Substitutions in a minibinder against a phosphate ABC transporter substrate-binding protein

The target was the phosphate ABC transporter substrate-binding protein from Gammaproteobacteria.

Target sequence: MMLAKPLRVLGIVGALMAGTADAQVVTVVAADSPIDTLSRREVANIFLGKARQFPDGRPAQPIDLPETSAQRSAYYLAISDKHPADLKAYWSKMIFTGRGQPPPVVDDAEAMKNTLARQPNAIGYIDDAALDARVKVVVVR

Starting binder: MALDLIDSEEGDRALRRFLRRQRRLRRRHRRNPDRGSAAARARFRRDFRRLYRRFRRELRRLAAQ

In silico complex, binder last:
């Protein structure tokens, strides 16, 4: 029986709580970005095109992995409760109604890290096994 | 649904400790004149992954209470 307080665990790795895939996907930004934490809602709004800025007012550019990526599926499930079909339906509606475009896509974790190194306002996600100096972890709380 | 930081002073401390350690790790790497070498990059990657995984374990422990 759960007696625990309301608790957010594992930031966007929080996508990563026990009920999700074994892979642990972590939210990352450029190494020199001032962003250290975001709420789950703030992350979801950025990735779903509902916000174009970080909370501090700086532009925010979400970057996605391919539709076939397990990391992408796990990430969107965690931040927004959207399975791949839900996400596809969401963007089809947004595109059709002229309300936005999905984030640009890069091929893999290496391309993600390179993109974040070049674009100080970008935000993305990778498996925690891929962490290196090109990126900084953002804790999703 | 329980992927949140705990709403407590302990959770806040864990978060601040992680952020401070991430900044320190990155500063040490930036100040290393050999930071471009394969060995330095590998060491940073190992230390960064370890730091993050330790933070996750701490949060899981706090969540399990």
């Amino acid at each position: 029986m759960m007696l625990a307080k309301p608790l957010r665990v594992l930031g966007i790795v929080g996508a990563l709580m026990a009920g999700t895939a074994d892979a642990q996907v972590v939210t990352v930004v450029a190494a020199d970005s001032p962003i250290d934490t975001l709420s789950r809602r703030e992350v979801a709004n950025i990735f779903l095109g509902k916000a174009r800025q970080f909370p501090d007012g700086r532009p925010a550019q979400p970057i996605d992995l391919p539709e076939t990526s397990a990391q992408r599926s796990a990430y969107y499930l965690a931040i927004s409760d959207k399975h791949p079909a839900d996400l596809k339906a969401y963007w089809s509606k947004m595109i059709f109604t002229g309300r936005g475009q999905p984030p640009p896509v890069v091929d893999d974790a290496e391309a993600m890290k390179n993109t974040l190194a070049r674009q100080p306002n970008a935000i993305g996600y990778i498996d925690d096994a891929a962490l290196d100096a090109r990126v900084k972890v953002v804790v999703v709380r | 649904m329980a992927l949140d930081l705990i709403d407590s002073e302990e959770g806040d401390r864990a978060l601040r400790r992680f952020l401070r350690r991430q900044r320190r790790l990155r500063r040490r790497h930036r100040r290393n004149p050999d930071r471009g070498s394969a060995a330095a990059r590998a060491r940073f990657r190992r230390d960064f992954r370890r730091l993050y995984r330790r933070f996750r374990r701490e949060l899981r422990r706090l969540a399990a209470q």

All structures and binding outcomes here were computed, not measured.

1. The Y52A variant was predicted to bind far less tightly than the starting design, which stayed as the template. In the binder's second helix, Tyr52 had rested against target Val26, Asp128, Leu131 and Val137. Alanine gave no reliable binding pose, which suggests that a large side chain was needed to cover this mostly hydrophobic patch.

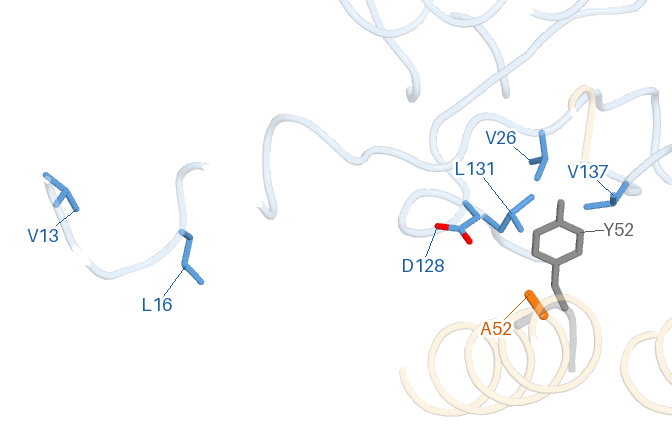
Y52A, with the old side chain in gray, the new one in orange, and target residues including Val26, Asp128, Leu131 and Val137 in blue. Throughout, dashed lines are the polar contacts of just the one model drawn; only those that persist from model to model count as bonds in the text.

2. With M1S, the target was expected to be held about equally tightly. Neither methionine nor serine made lasting contact from the binder's N-terminal loop. The salt bridge from binder Arg53 to target Asp128 disappeared at no evident cost, and the template kept Met1.

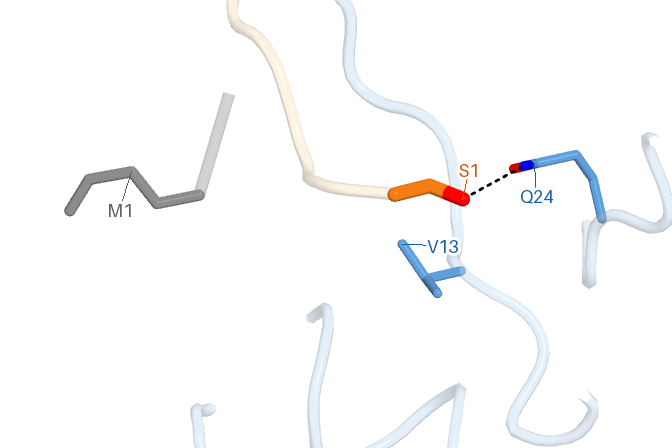
M1S with target Val13 and Gln24, the old binder overlaid on the new pose.

3. Against the template, F44Y came out far worse in predicted binding and was dropped. Both rings lay against target Asp132 and Ala133 from the second helix, but the pose moved. Binder Phe18 lost target Val137, and binder Arg26 traded backbone hydrogen bonds with target Ala133 and Val135 for one with Ala31. Binder Arg45 gained a bond to the target's Leu131 backbone. The added hydroxyl may have been hard to accommodate without disturbing the wider interface.

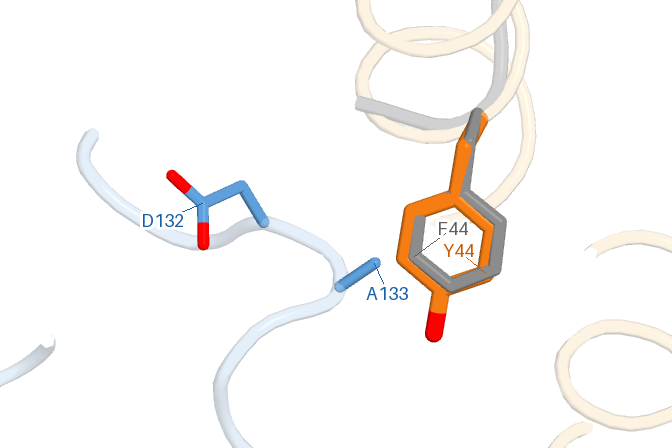
F44Y beside target Asp132 and Ala133.

4. Taken alone, D4E looked likely to bind about as tightly as the template and was not kept. In the binder's loop, Asp4 had only grazed target Leu7 and Arg40, and the longer glutamate found no steady partner. Binder Arg53 again lost its salt bridge.

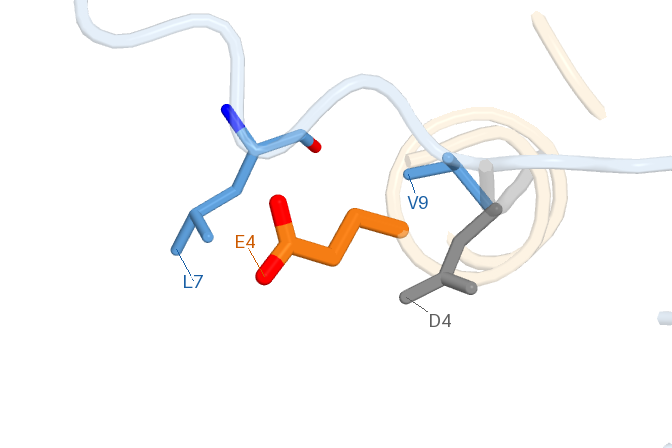
D4E with target Leu7 and Val9, the old binder overlaid on the new pose.

5. The D7E complex was modelled as about as tight as the template's. Binder Asp7, also in the loop, had brushed target Lys5. Glutamate kept the charge but lost that marginal contact, and the pose shifted. The template was unchanged.

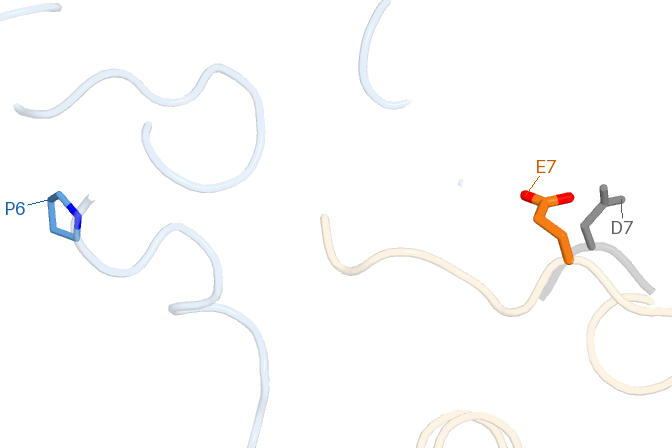
D7E near target Pro6.

6. Adopting F44S was predicted to leave the hold on the target about the same, so Phe44 stayed. Serine only skimmed target Ala133, but in the shifted pose binder His29 and Phe48 both reached that residue, perhaps compensating for the missing ring. Phe48 left target Val137, while binder Arg26 gained a hydrogen bond to the target's Ala31 backbone. Position 44 apparently did not require an aromatic ring, and tolerated shrinking better than enlargement.

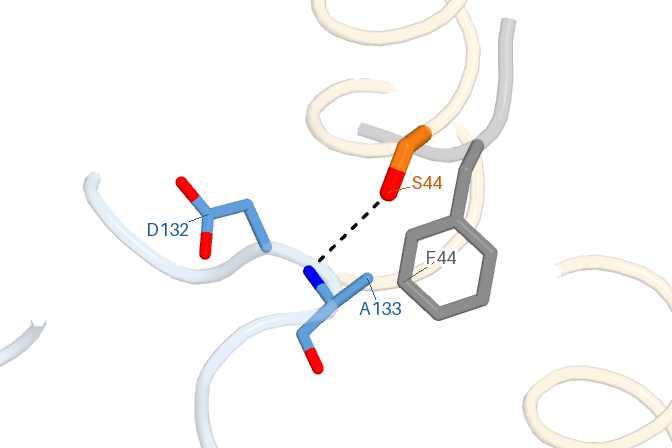
F44S beside target Asp132 and Ala133.

7. For R53K versus the template, the computed result was a tie. Although the pose moved, lysine preserved the salt bridge from the second helix to target Asp128, as suits another long, positive side chain. Arg53 was retained.

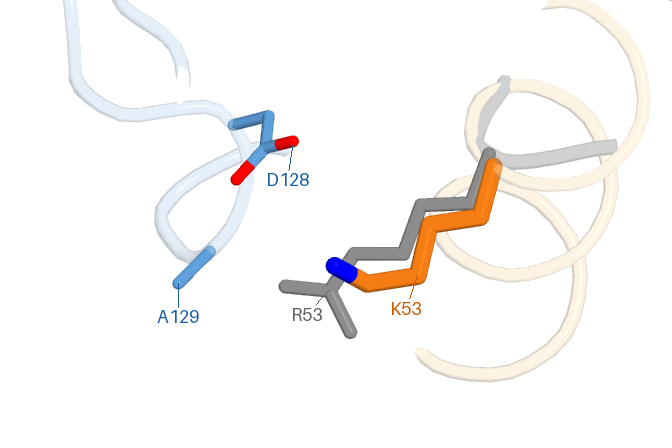
R53K with target Asp128 and Ala129.

8. On its own, D12Y was expected to bind about as well as the template and was set aside. Asp12, in the binder's first helix, had formed a salt bridge with target Arg141, whereas tyrosine made no persistent contact in the shifted pose. That ion pair probably contributed little overall.

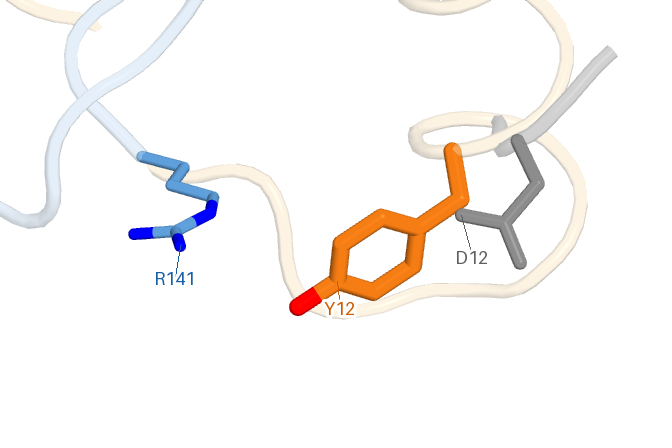
D12Y near target Arg141.

9. The R45A complex was predicted to be tighter than the template's. From the second helix, Arg45 had hydrogen-bonded to the backbone of target Ala129 and leaned on Asp132. Alanine kept only the Asp132 contact, but the pose shifted, and binder Arg49 now packed against target Leu131 and bonded to its backbone. Removing a bulky arginine may have let its neighbour one turn away settle in better. This variant became the template.

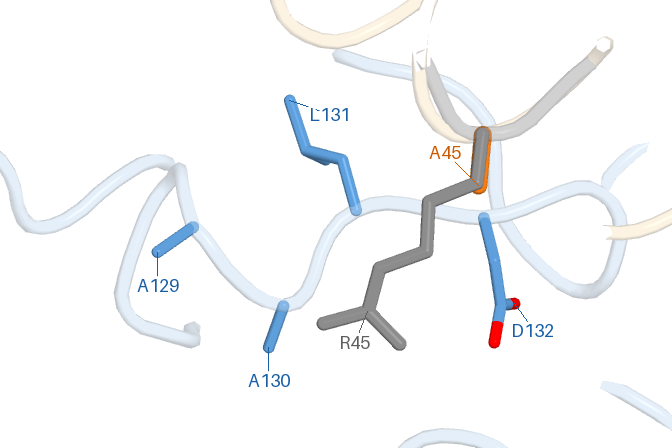
R45A with target Ala129, Ala130, Leu131 and Asp132.

10. With L15V added, the target was expected to be held more tightly. Leu15 in the first helix had touched target Thr37 and Val139, while valine touched only Val139. Binder Arg49 gained a hydrogen bond to the target's Ala129 backbone and lost its packing against Leu131. The shorter hydrophobic side chain may have fitted the target strand better, though the contacts did not settle the cause. The template now carried R45A+L15V.

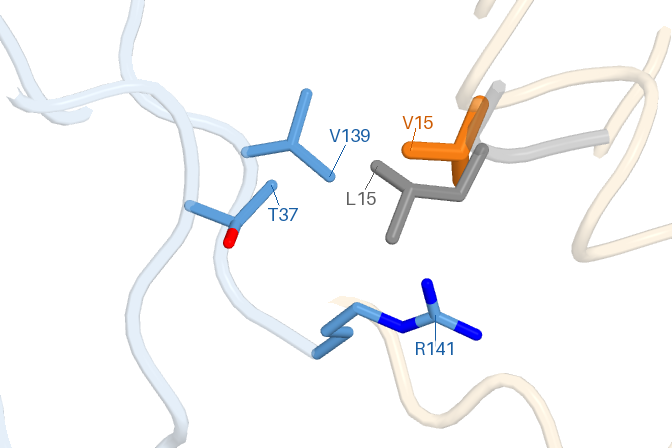
L15V with target Thr37, Val139 and Arg141.

11. Compared with this template, R30E was computed to be roughly equivalent and was not carried forward. Neither residue at this first-helix position engaged the target steadily, which probably explains why reversing the charge mattered so little.

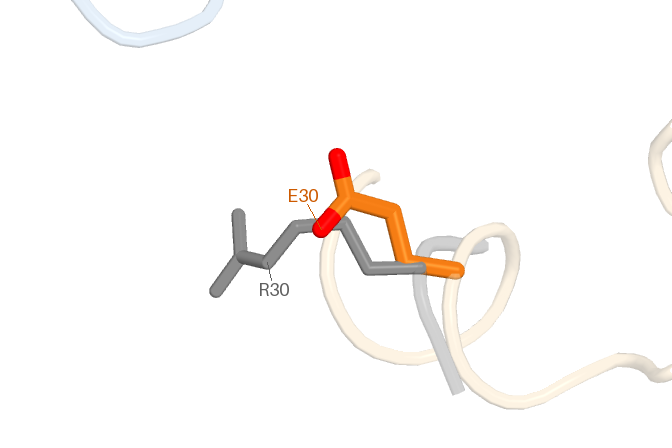
R30E, with no target residue close enough to be drawn.

12. By itself, A2V seemed likely to match the template's predicted binding. The binder's loop swapped a glancing contact with target Arg8 for an equally faint one with Val140, and binder Arg53 lost its salt bridge. The extra hydrophobic bulk found no firm seat, and Ala2 stayed.

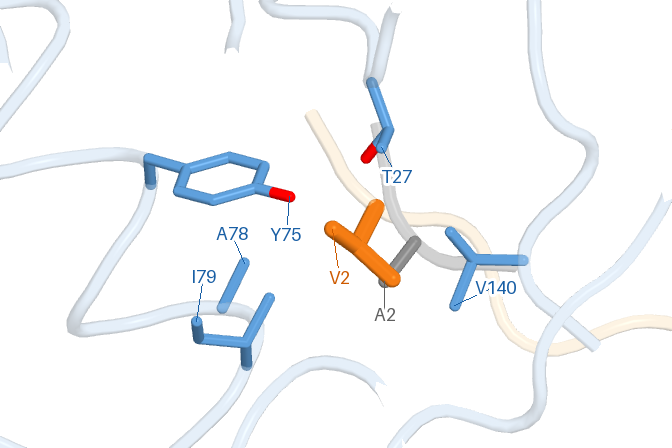
A2V with target Thr27, Tyr75, Ala78, Ile79 and Val140.

13. The D4I variant was modelled as binding about as tightly as the template, which stood. The pose moved, but neither aspartate nor isoleucine held on to the target. As with glutamate earlier, this loop position seemed indifferent to the substitution.

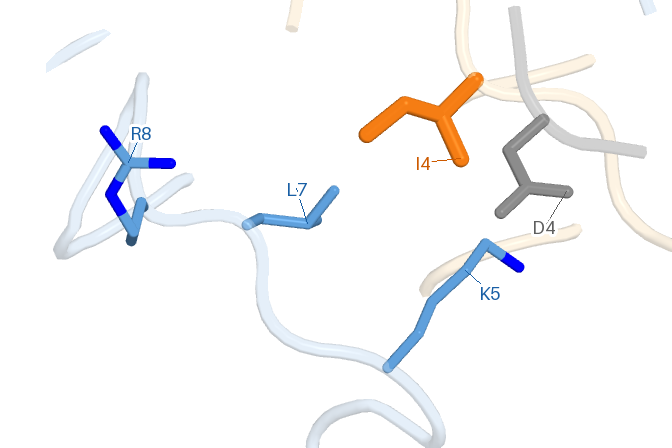
D4I near target Lys5, Leu7 and Arg8.

14. With R26L in place, the predicted hold on the target was about the same. Arg26 in the first helix had touched target Ala31 and hydrogen-bonded to the backbones of Ala133 and Val135. Leucine, whose side chain cannot make such bonds, lay against target Lys136 instead. In the shifted pose, binder Met1, His29 and Phe48 picked up target Val13, Ala133 and Lys136, respectively, possibly offsetting the loss. The template kept Arg26.

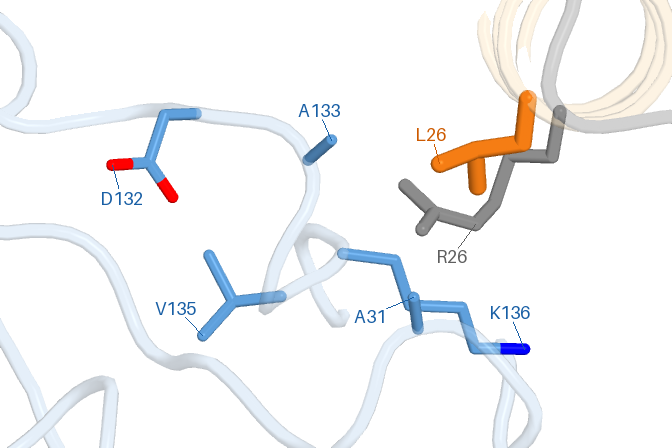
R26L with target Ala31, Asp132, Ala133, Val135 and Lys136.

15. Set against the template, L3Y came out level in the prediction and was not adopted. Binder Leu3 had lightly brushed target Leu7, Arg8, Val140 and Arg141, whereas tyrosine settled on Val139 and Val140. The pose moved, with binder Arg49 regaining its packing against target Leu131 and binder Arg53 losing its salt bridge. Firmer loop contact brought no apparent net benefit.

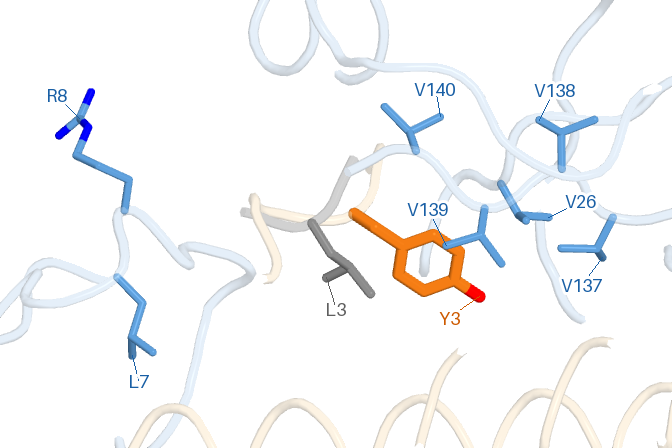
L3Y with target residues including Leu7, Arg8, Val139 and Val140.

16. Taken alone, R56G was expected to bind about as tightly as the template. Arg56 in the second helix had rested on target Gln24 and paired with Asp128. Glycine did neither, the pose shifted, and binder Arg53 also let go of Asp128. Charge pairing there therefore looked dispensable, although Arg56 stayed.

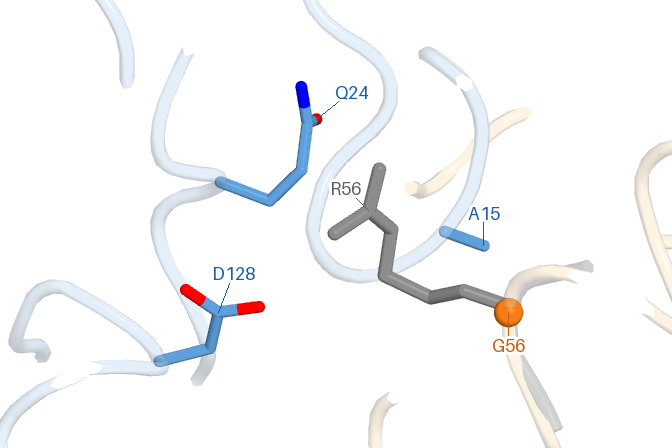
R56G with target Ala15, Gln24 and Asp128.

17. The L5V complex was predicted to be about as tight as the template's. Binder Leu5 had only a slight contact with target Arg141 from the loop, and the shorter valine had no stable one, so there was probably little to lose. Binder Arg53 again lost its salt bridge, and the substitution was not kept.

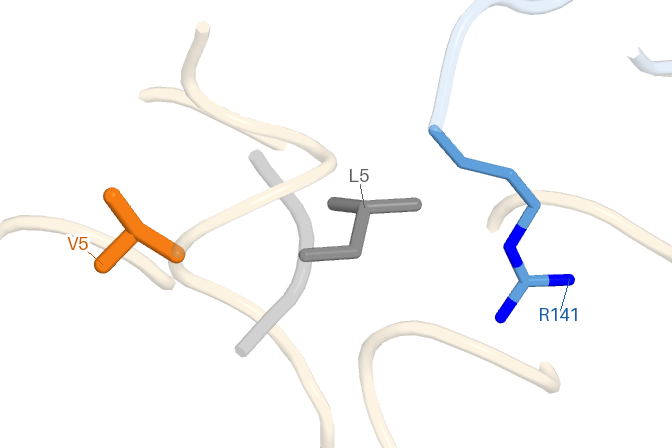
L5V near target Arg141.

The best design overall was R45A+L15V, which had a confidently modelled interface and better predicted binding than the start.

Final binder: MALDLIDSEEGDRAVRRFLRRQRRLRRRHRRNPDRGSAAARARFARDFRRLYRRFRRELRRLAAQ

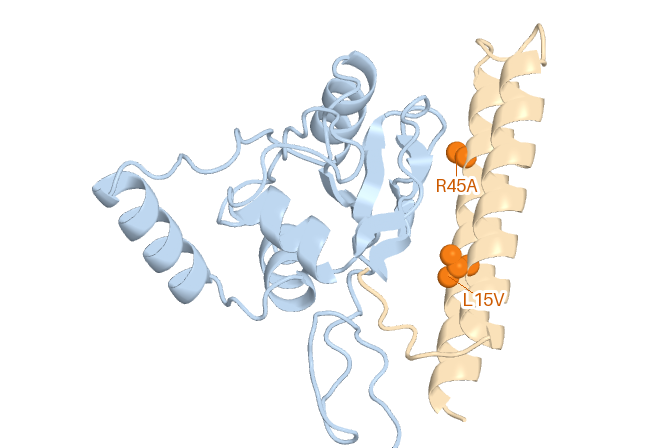
The final complex, with the target in pale blue, the binder in pale orange, and the R45A+L15V side chains as orange spheres.

For this target, the predictions favored a large side chain such as tyrosine at binder position 52, covering target Val26, Leu131 and Val137. Binder Phe18, Phe48 and Phe55 extended the hydrophobic face across target Leu131, Val135, Val137 and Val139, and binder Gln22 bonded to the Val137 backbone, though none of these was tested by substitution. Smaller residues were favored at binder positions 15 (valine) and 45 (alanine), with binder Arg49 reaching the backbone of target Ala129 and Leu131.

The substitutions to avoid were alanine at 52 and tyrosine at 44, where phenylalanine or serine served about equally. The salt bridges from binder Asp12, Arg53 and Arg56 appeared optional, leucine could stand in for Arg26, and none of the N-terminal loop substitutions improved predicted binding.